Student: The target is a lysozyme inhibitor LprI family protein from Bacillaceae, possibly just one domain of it: MKKFDYLYENGITTEMKEGEGRRYEAWDAALNEIYAVLKKQLSTGEMNTLREKQREWITYRDQKAEAAWNESGQGTLSGLAIISSKVNSTKERCYQLVEQYMK

The starting minibinder is: MNITEEIYEILMKLDEATIEEFAKIKKKAKKSGFIDDDDAVKFFLKELESWKKKLDKRKKKYEKKKEEKKE

Backbone model:
């Protein structure tokens, strides 16, 4: 019996997933705040372009999460891999938008 | 401080809070004796290293931008 049973029994994997869930919510909220600021700064045309790119980014985010799930191969890690991928993608998007549009 | 600087600093604070939370989880796993034998712990260690490196790069980039604004 490997030590993963101990981590599961002590709730460490559950704590990891709950923490990533909270982080995902925080980064998603930050992304929404950035969007609201950009909506005030960008022209209608620029904002329409950004909305289109954001839809494309959502598809990319979900595709990366699916790839992370496929690569995990493990039941206990699959949920963590999905959530962590979405957190990372959302964090990177926040920084990209700030660095690209808020000069 | 302008809106760009305020938002960027908020993002960096979110990154720092994440690093701190991962460090607490790592200490808890180490205290229980699981740190070196579990794929979940290895996953966290790789994520923690990646996030620290990226945060350091972003801090340097942010400091350079602040220097450029003084010109």
């Amino acid at each position: 019996m490997k030590k993963f049973d101990y981590l599961y029994e002590n709730g460490i994997t559950t704590e990891m997933k709950e923490g990533e869930g909270r982080r995902y919510e925080a980064w998603d909220a930050a992304l929404n705040e950035i969007y609201a600021v950009l909506k005030k700064q960008l022209s209608t045309g620029e904002m329409n372009t950004l909305r289109e790119k954001q839809r494309e980014w959502i598809t990319y985010r979900d595709q990366k999460a699916e790839a992370a799930w496929n690569e995990s191969g493990q039941g206990t890690l699959s949920g963590l891999a999905i959530i962590s991928s979405k957190v990372n993608s959302t964090k990177e998007r926040c920084y990209q938008l700030v660095e690209q549009y808020m000069k | 401080m302008n809106i760009t600087e305020e938002i960027y600093e908020i993002l960096m604070k979110l990154d720092e809070a994440t690093i701190e939370e991962f460090a607490k989880i790592k200490k808890k796993a180490k205290k229980s004796g699981f740190i070196d034998d579990d794929d979940a712990v290895k996953f966290f260690l790789k994520e923690l290293e990646s996030w620290k490196k990226k945060l350091d790069k972003r801090k340097k980039k942010y400091e350079k931008k602040k220097e450029e604004k003084k010109e």

Where do they meet?

Tutor: The binder lays two helices across a mostly helical site. On the target, Trp27, Ile34, Tyr95, Val98 and Met102 form a hydrophobic patch, with Arg23, Lys91, Glu92 and Glu99 nearby and Met16 farther along. Nothing here has been made or measured, so structures and binding outcomes alike are predictions. We compare each step with the working design, the best binder so far.

Student: Would Glu21 to Arg be a step backward for this binder?

Tutor: Yes, predicted binding worsens. Glu21, in the first helix, forms salt bridges with the target's Arg22 and Arg23. Arginine loses both and, though it touches target Gly19, probably suffers repulsion from Arg22.

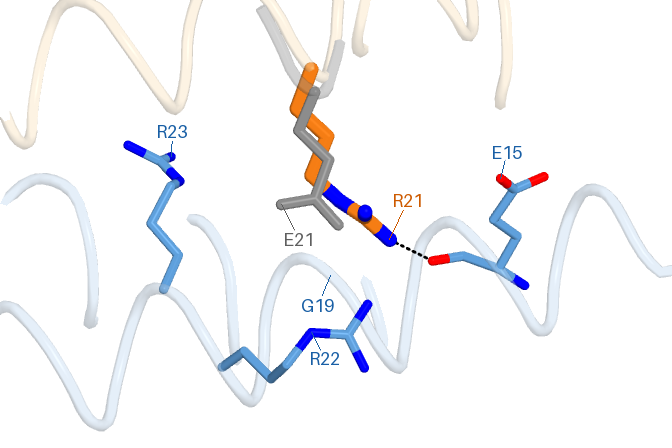
Glu21 to Arg near target Arg22 and Arg23, with the old side chain gray, the new one orange and target residues blue. Here and below, any dashes link polar atoms that lie close in one sampled model; only those that persist from model to model count as bonds in the text.

Student: With Ile25 to Tyr, Ala29 to Ser and Leu55 to Val, would it lose its grip?

Tutor: Yes, its predicted grip loosens greatly, leaving no reliable bound structure. Ile25 rests against target Met16, while Ala29 and Leu55 only graze target Ile12 and Tyr95. Tyrosine may be too bulky, but no single substitution can be blamed.

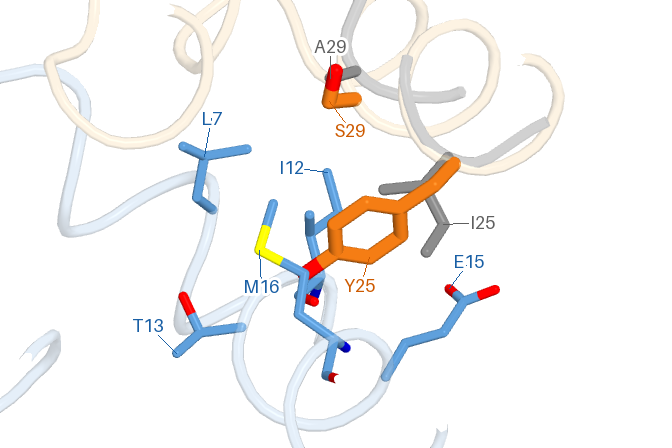
Ile25 to Tyr and Ala29 to Ser, overlaid on the earlier pose near target Ile12 and Met16.

Student: Give a verdict on Phe44 to Gln: tighter, looser or the same?

Tutor: About the same, as modelled. Glutamine keeps this second-helix contact with target Met16 and also reaches target Leu80, so the ring seems dispensable. Phe44 stays.

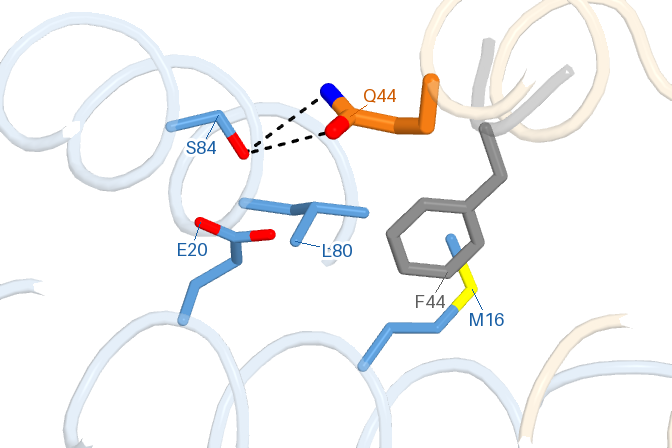
Phe44 to Gln beside target Met16 and Leu80.

Student: I'm worried Glu21 to Trp might wreck binding. Should I be?

Tutor: No, it seems to leave predicted binding alone. The salt bridges go, but tryptophan lies against the target's Met16, Gly19 and Arg23. That packing may compensate, without the repulsion arginine brings. Glu21 stays.

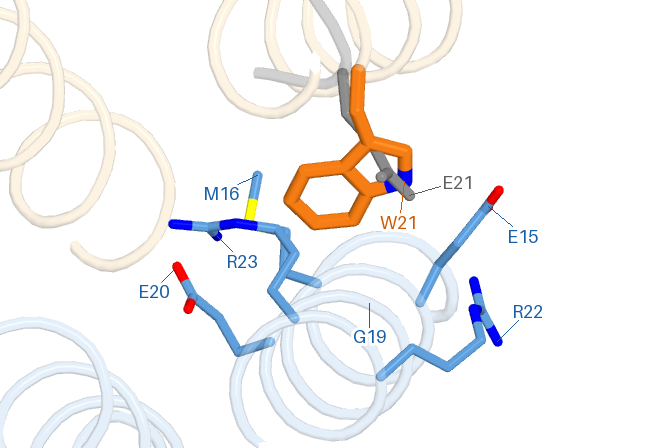
Glu21 to Trp near target Met16, Gly19 and Arg23.

Student: Is Asp15 to Lys better, worse or a tie?

Tutor: Far worse in the prediction, with no convincing pose. Asp15, midway along the first helix, sits against target Trp27, forms a salt bridge with Lys91 and hydrogen-bonds to Tyr95. Lysine would face another positive charge and could not accept that hydrogen bond, which likely explains the loss.

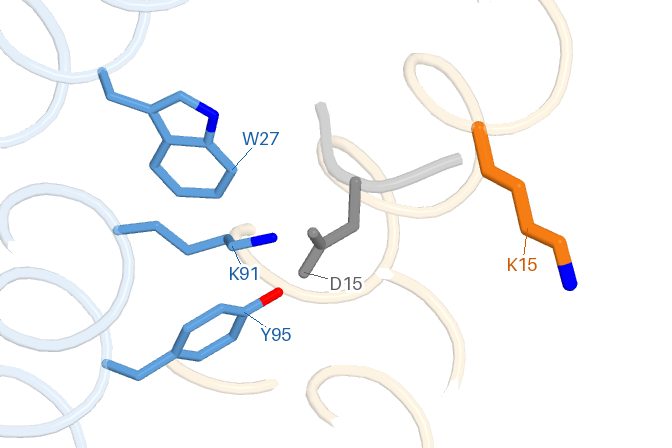
Asp15 to Lys, overlaid on the earlier pose beside target Trp27, Lys91 and Tyr95.

Student: Does Phe43 to Leu leave binding better or worse?

Tutor: Neither; computed binding is about equal. Phe43, in the second helix, touches target Leu80 and Ser84, while the smaller leucine makes no lasting contact. Binder Ala40 meets target Leu77, perhaps offsetting that. The substitution is not kept.

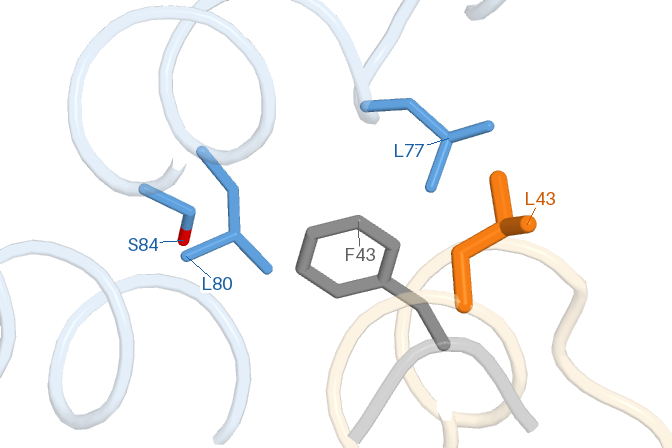
Phe43 to Leu near target Leu77, Leu80 and Ser84.

Student: Would Arg58 to Val set the binder back?

Tutor: Yes, predicted binding is far worse, and no dependable complex emerges. Arg58 reaches from the second helix to pair with target Glu92 and lie against Tyr95. Short, uncharged valine cannot make that salt bridge and also suits helices less well.

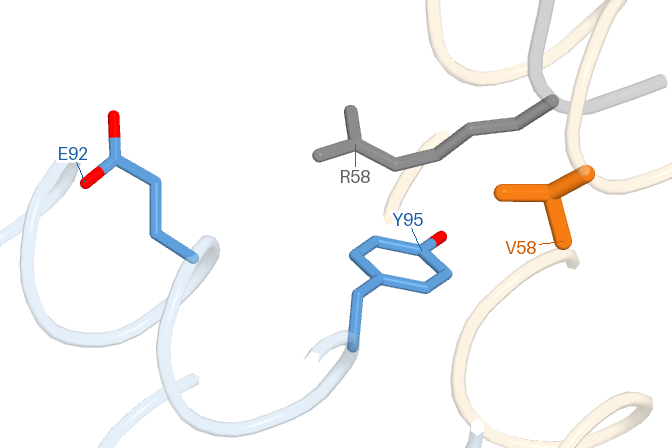
Arg58 to Val near target Glu92 and Tyr95.

Student: If the Thr18 to Gln variant were made, would it lose its grip?

Tutor: No, its grip is expected to tighten. Thr18, in the first helix, touches target Arg23. Glutamine keeps that contact and also packs against and hydrogen-bonds to target Trp27, so its longer polar side chain seems to bridge a gap. This becomes the working design.

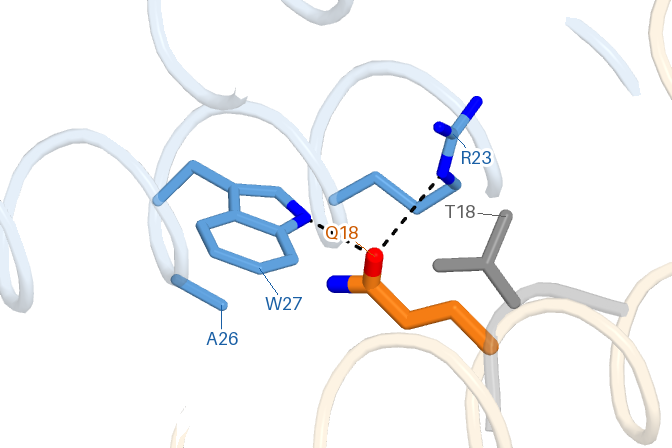
Thr18 to Gln beside target Arg23 and Trp27.

Student: What is the verdict on Asn2 to Asp, Asp15 to Lys and Ile35 to Ala?

Tutor: Much looser, by prediction, with no trustworthy pose. Asn2 and Ile35 lie in loops without stable target contacts. Lys15, facing target Lys91, is the likely cause, since it has the same effect alone.

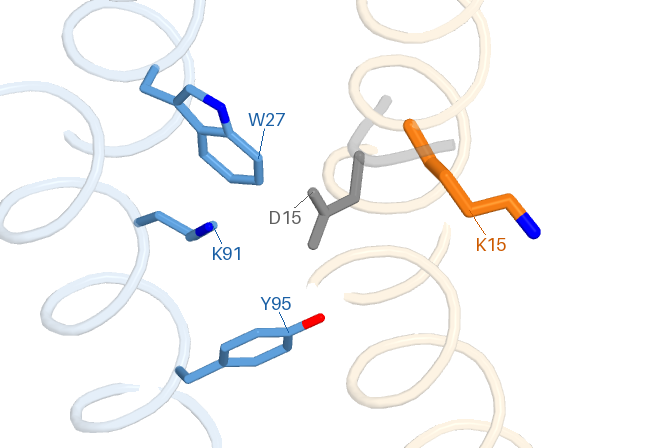
Asp15 to Lys near target Trp27, Lys91 and Tyr95.

Student: Should I worry about Thr4 to Tyr, Asp15 to Trp and Trp51 to Leu together?

Tutor: Yes, binding is predicted to worsen. The binder shifts. Tyr4 still touches target Met102, and Leu51 trades Trp51's contacts with target Arg23 and Asn88 for Trp27 and Tyr95. Trp15 holds none of aspartate's contacts, and binder Tyr8 loses target Tyr95, Val98 and Glu99. Removing Asp15 may contribute, but the three effects cannot be separated.

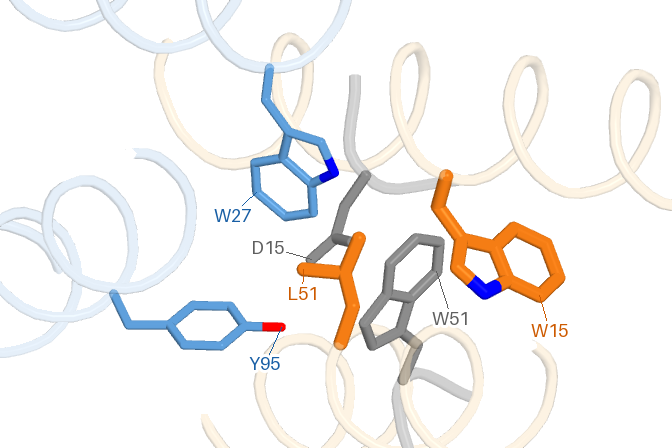
Trp51 to Leu and Asp15 to Trp near target Trp27 and Tyr95, with the old binder overlaid on the new pose.

Student: How would you tag Phe34 to Asn: better, worse or tie?

Tutor: A predicted tie. In the working design this loop residue touches the target's Tyr8, whereas asparagine has no steady partner. That contact appears to matter little, and Phe34 stays.

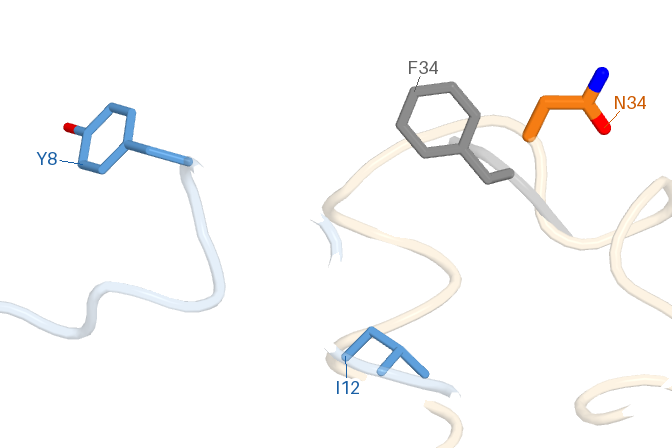
Phe34 to Asn near target Tyr8 and Ile12.

Student: Do Asn2 to Thr, Phe22 to Arg and Ala29 to Met leave binding better or worse?

Tutor: Better, as computed. Position 2 still makes no stable contact. Phe22 rests on target Glu20 and Arg23; arginine forms a salt bridge with Glu20, though it sits near the like charge of Arg23. Where Ala29 only brushes target Ile12, methionine reaches target Met16. Either new contact could help, and all three substitutions enter the working design.

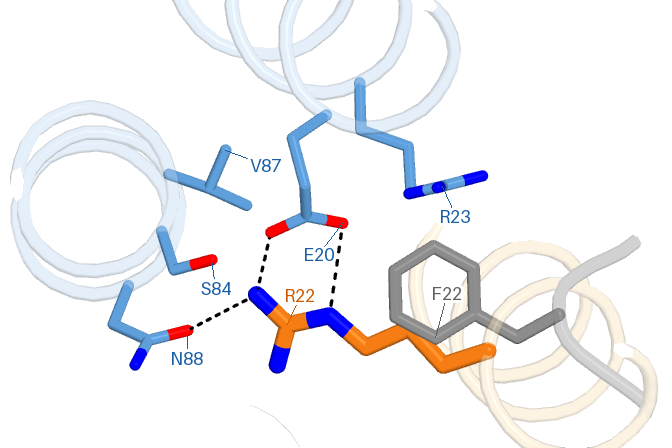
Phe22 to Arg beside target Glu20 and Arg23.

Student: Would Ile3 to Leu, Tyr8 to Lys and Glu21 to Arg be a step backward?

Tutor: Yes, a large one in the prediction, with no credible bound arrangement. Ile3 has no regular partner, but Tyr8 covers target Tyr95, Val98 and Glu99 and hydrogen-bonds to the last. Losing that ring may add to the harm Arg21 does alone, as Glu21's salt bridge with target Arg23 also goes.

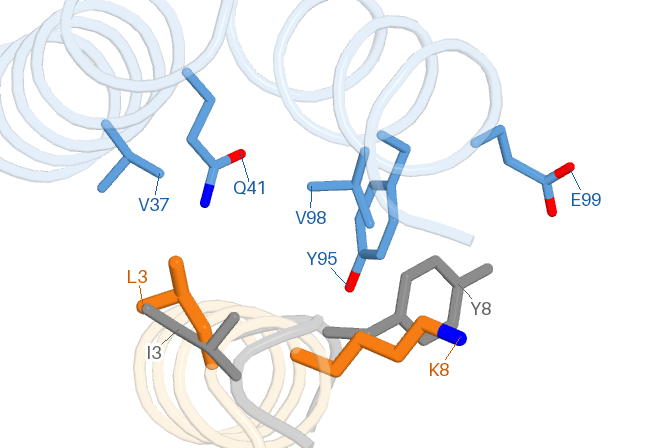
Tyr8 to Lys and Ile3 to Leu near target Val37, Tyr95, Val98 and Glu99.

Student: Would Arg58 to Gln loosen its hold?

Tutor: Yes, the modelled hold is far looser. Arg58 here forms salt bridges with both target Glu92 and Glu99. Glutamine still touches target Tyr95 and hydrogen-bonds to Glu99, but has no charge. Together with the valine result, this suggests that positive charge matters here.

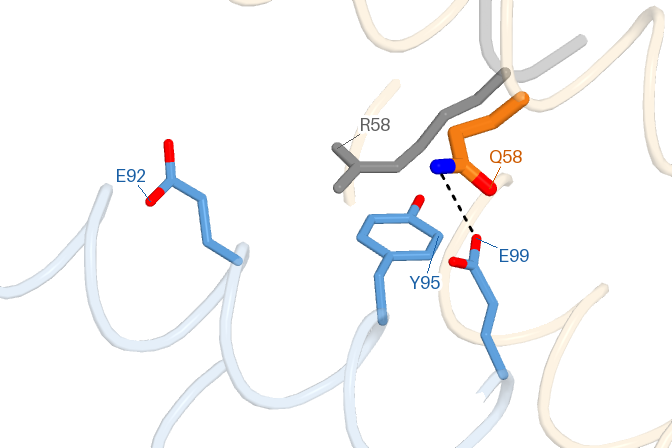
Arg58 to Gln near target Glu92, Tyr95 and Glu99.

Student: And Trp51 to Asp: tighter, looser or the same?

Tutor: Tighter, according to the prediction. Trp51, in the second helix, lies against target Val87, Asn88 and Lys91 and hydrogen-bonds to Asn88. Aspartate instead forms salt bridges with target Arg23 and Lys91, so this basic spot seems to prefer an acid to a large ring. Binder Glu21 and Arg22 lose their salt bridges, yet Asp51 joins the working design.

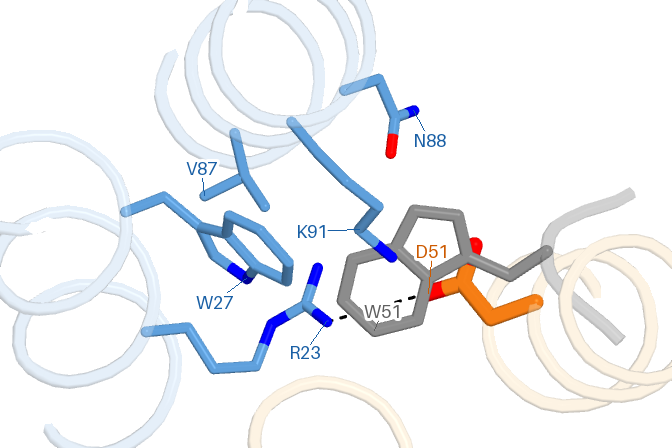
Trp51 to Asp near target Arg23, Asn88 and Lys91.

Student: Might Ile7 to Phe wreck binding?

Tutor: No, predicted binding hardly moves. Ile7, early in the first helix, touches target Val98 and Met102. Phenylalanine adds target Glu33, Ile34 and Val37, so there seems to be room, but no reward for filling it. Ile7 stays.

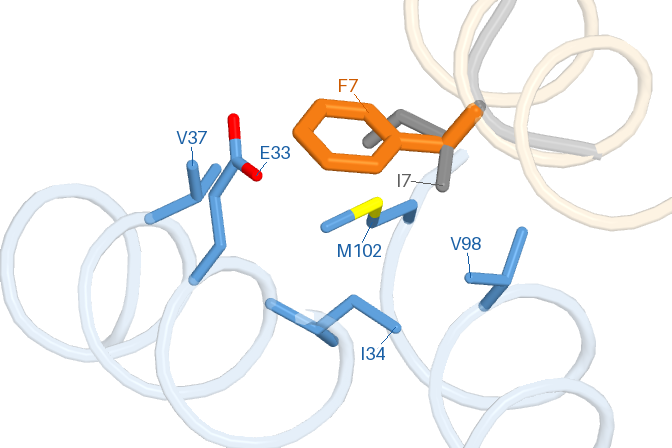
Ile7 to Phe near target Ile34, Val37, Val98 and Met102.

Student: Which tag does Ile3 to Leu get on its own?

Tutor: A tie in computed binding. Both side chains merely skim target Val37 and Gln41, so this substitution probably contributes little to the earlier loss with Lys8 and Arg21. It is not adopted.

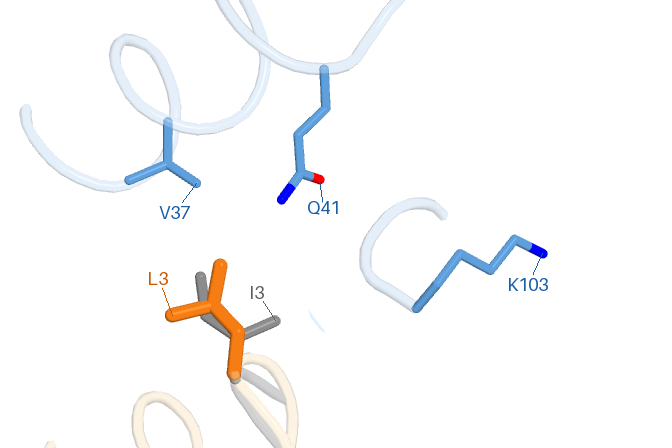
Ile3 to Leu near target Val37 and Gln41.

Student: Tell me whether Leu11 to Phe makes binding better or worse.

Tutor: Neither; the predictions are about level. Leu11 nestles among target Trp27, Ile34, Cys94 and Tyr95. Phenylalanine adds target Ala30 and Val98, while binder Met12 loses target Tyr95. Leucine apparently fills the space well enough, and stays.

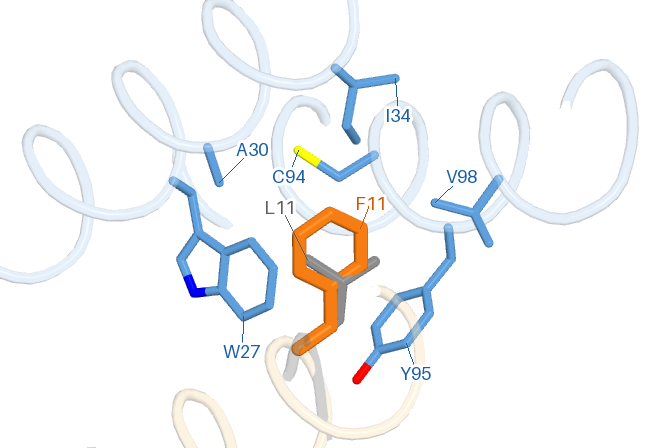
Leu11 to Phe among target Trp27, Ala30, Ile34, Cys94, Tyr95 and Val98.

Student: Would Leu14 to Ile be a step backward?

Tutor: No, in the prediction it is more like standing still. Leu14 touches target Ala26 and Trp27, and isoleucine keeps only Trp27, which seems sufficient. Leu14 stays.

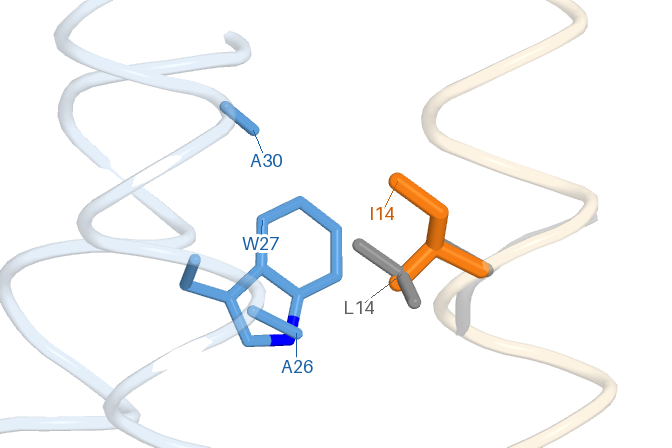
Leu14 to Ile beside target Ala26 and Trp27.

Student: Which design comes out best overall?

Tutor: The one carrying Asn2 to Thr, Thr18 to Gln, Phe22 to Arg, Ala29 to Met and Trp51 to Asp. It is predicted to bind far better than the start, with a confidently modelled interface: MTITEEIYEILMKLDEAQIEERAKIKKKMKKSGFIDDDDAVKFFLKELESDKKKLDKRKKKYEKKKEEKKE

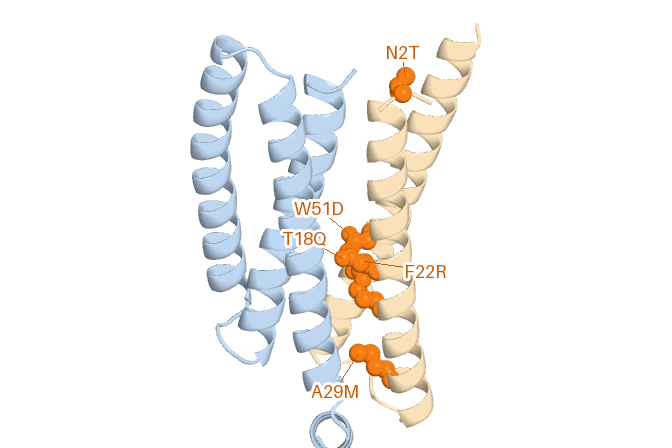
The final complex, with the target pale blue, the binder pale orange and side chains that differ from the start as orange spheres.

Student: So what does this target want from a binder?

Tutor: The predictions favor well-placed charges around a hydrophobic core. They favor aspartate at binder position 15, facing target Lys91 and Tyr95, and at 51, facing target Arg23 and Lys91. Position 18 does well with glutamine, long enough to hydrogen-bond to target Trp27. Position 58 favors arginine near target Glu92 and Glu99, although the final model shows it only against Tyr95, so contacts do not fully explain its importance.

Binder Ile7, Tyr8, Leu11 and Leu14 cover the hydrophobic patch, and larger rings at 7 or 11 bring no predicted gain. Ile25 and Met29 cover target Met16, though their separate contributions are unknown. Positions 3, 34, 43 and 44 tolerate the substitutions tried. The predictions argue against positive charge at 15 or 21 and against an uncharged side chain at 58.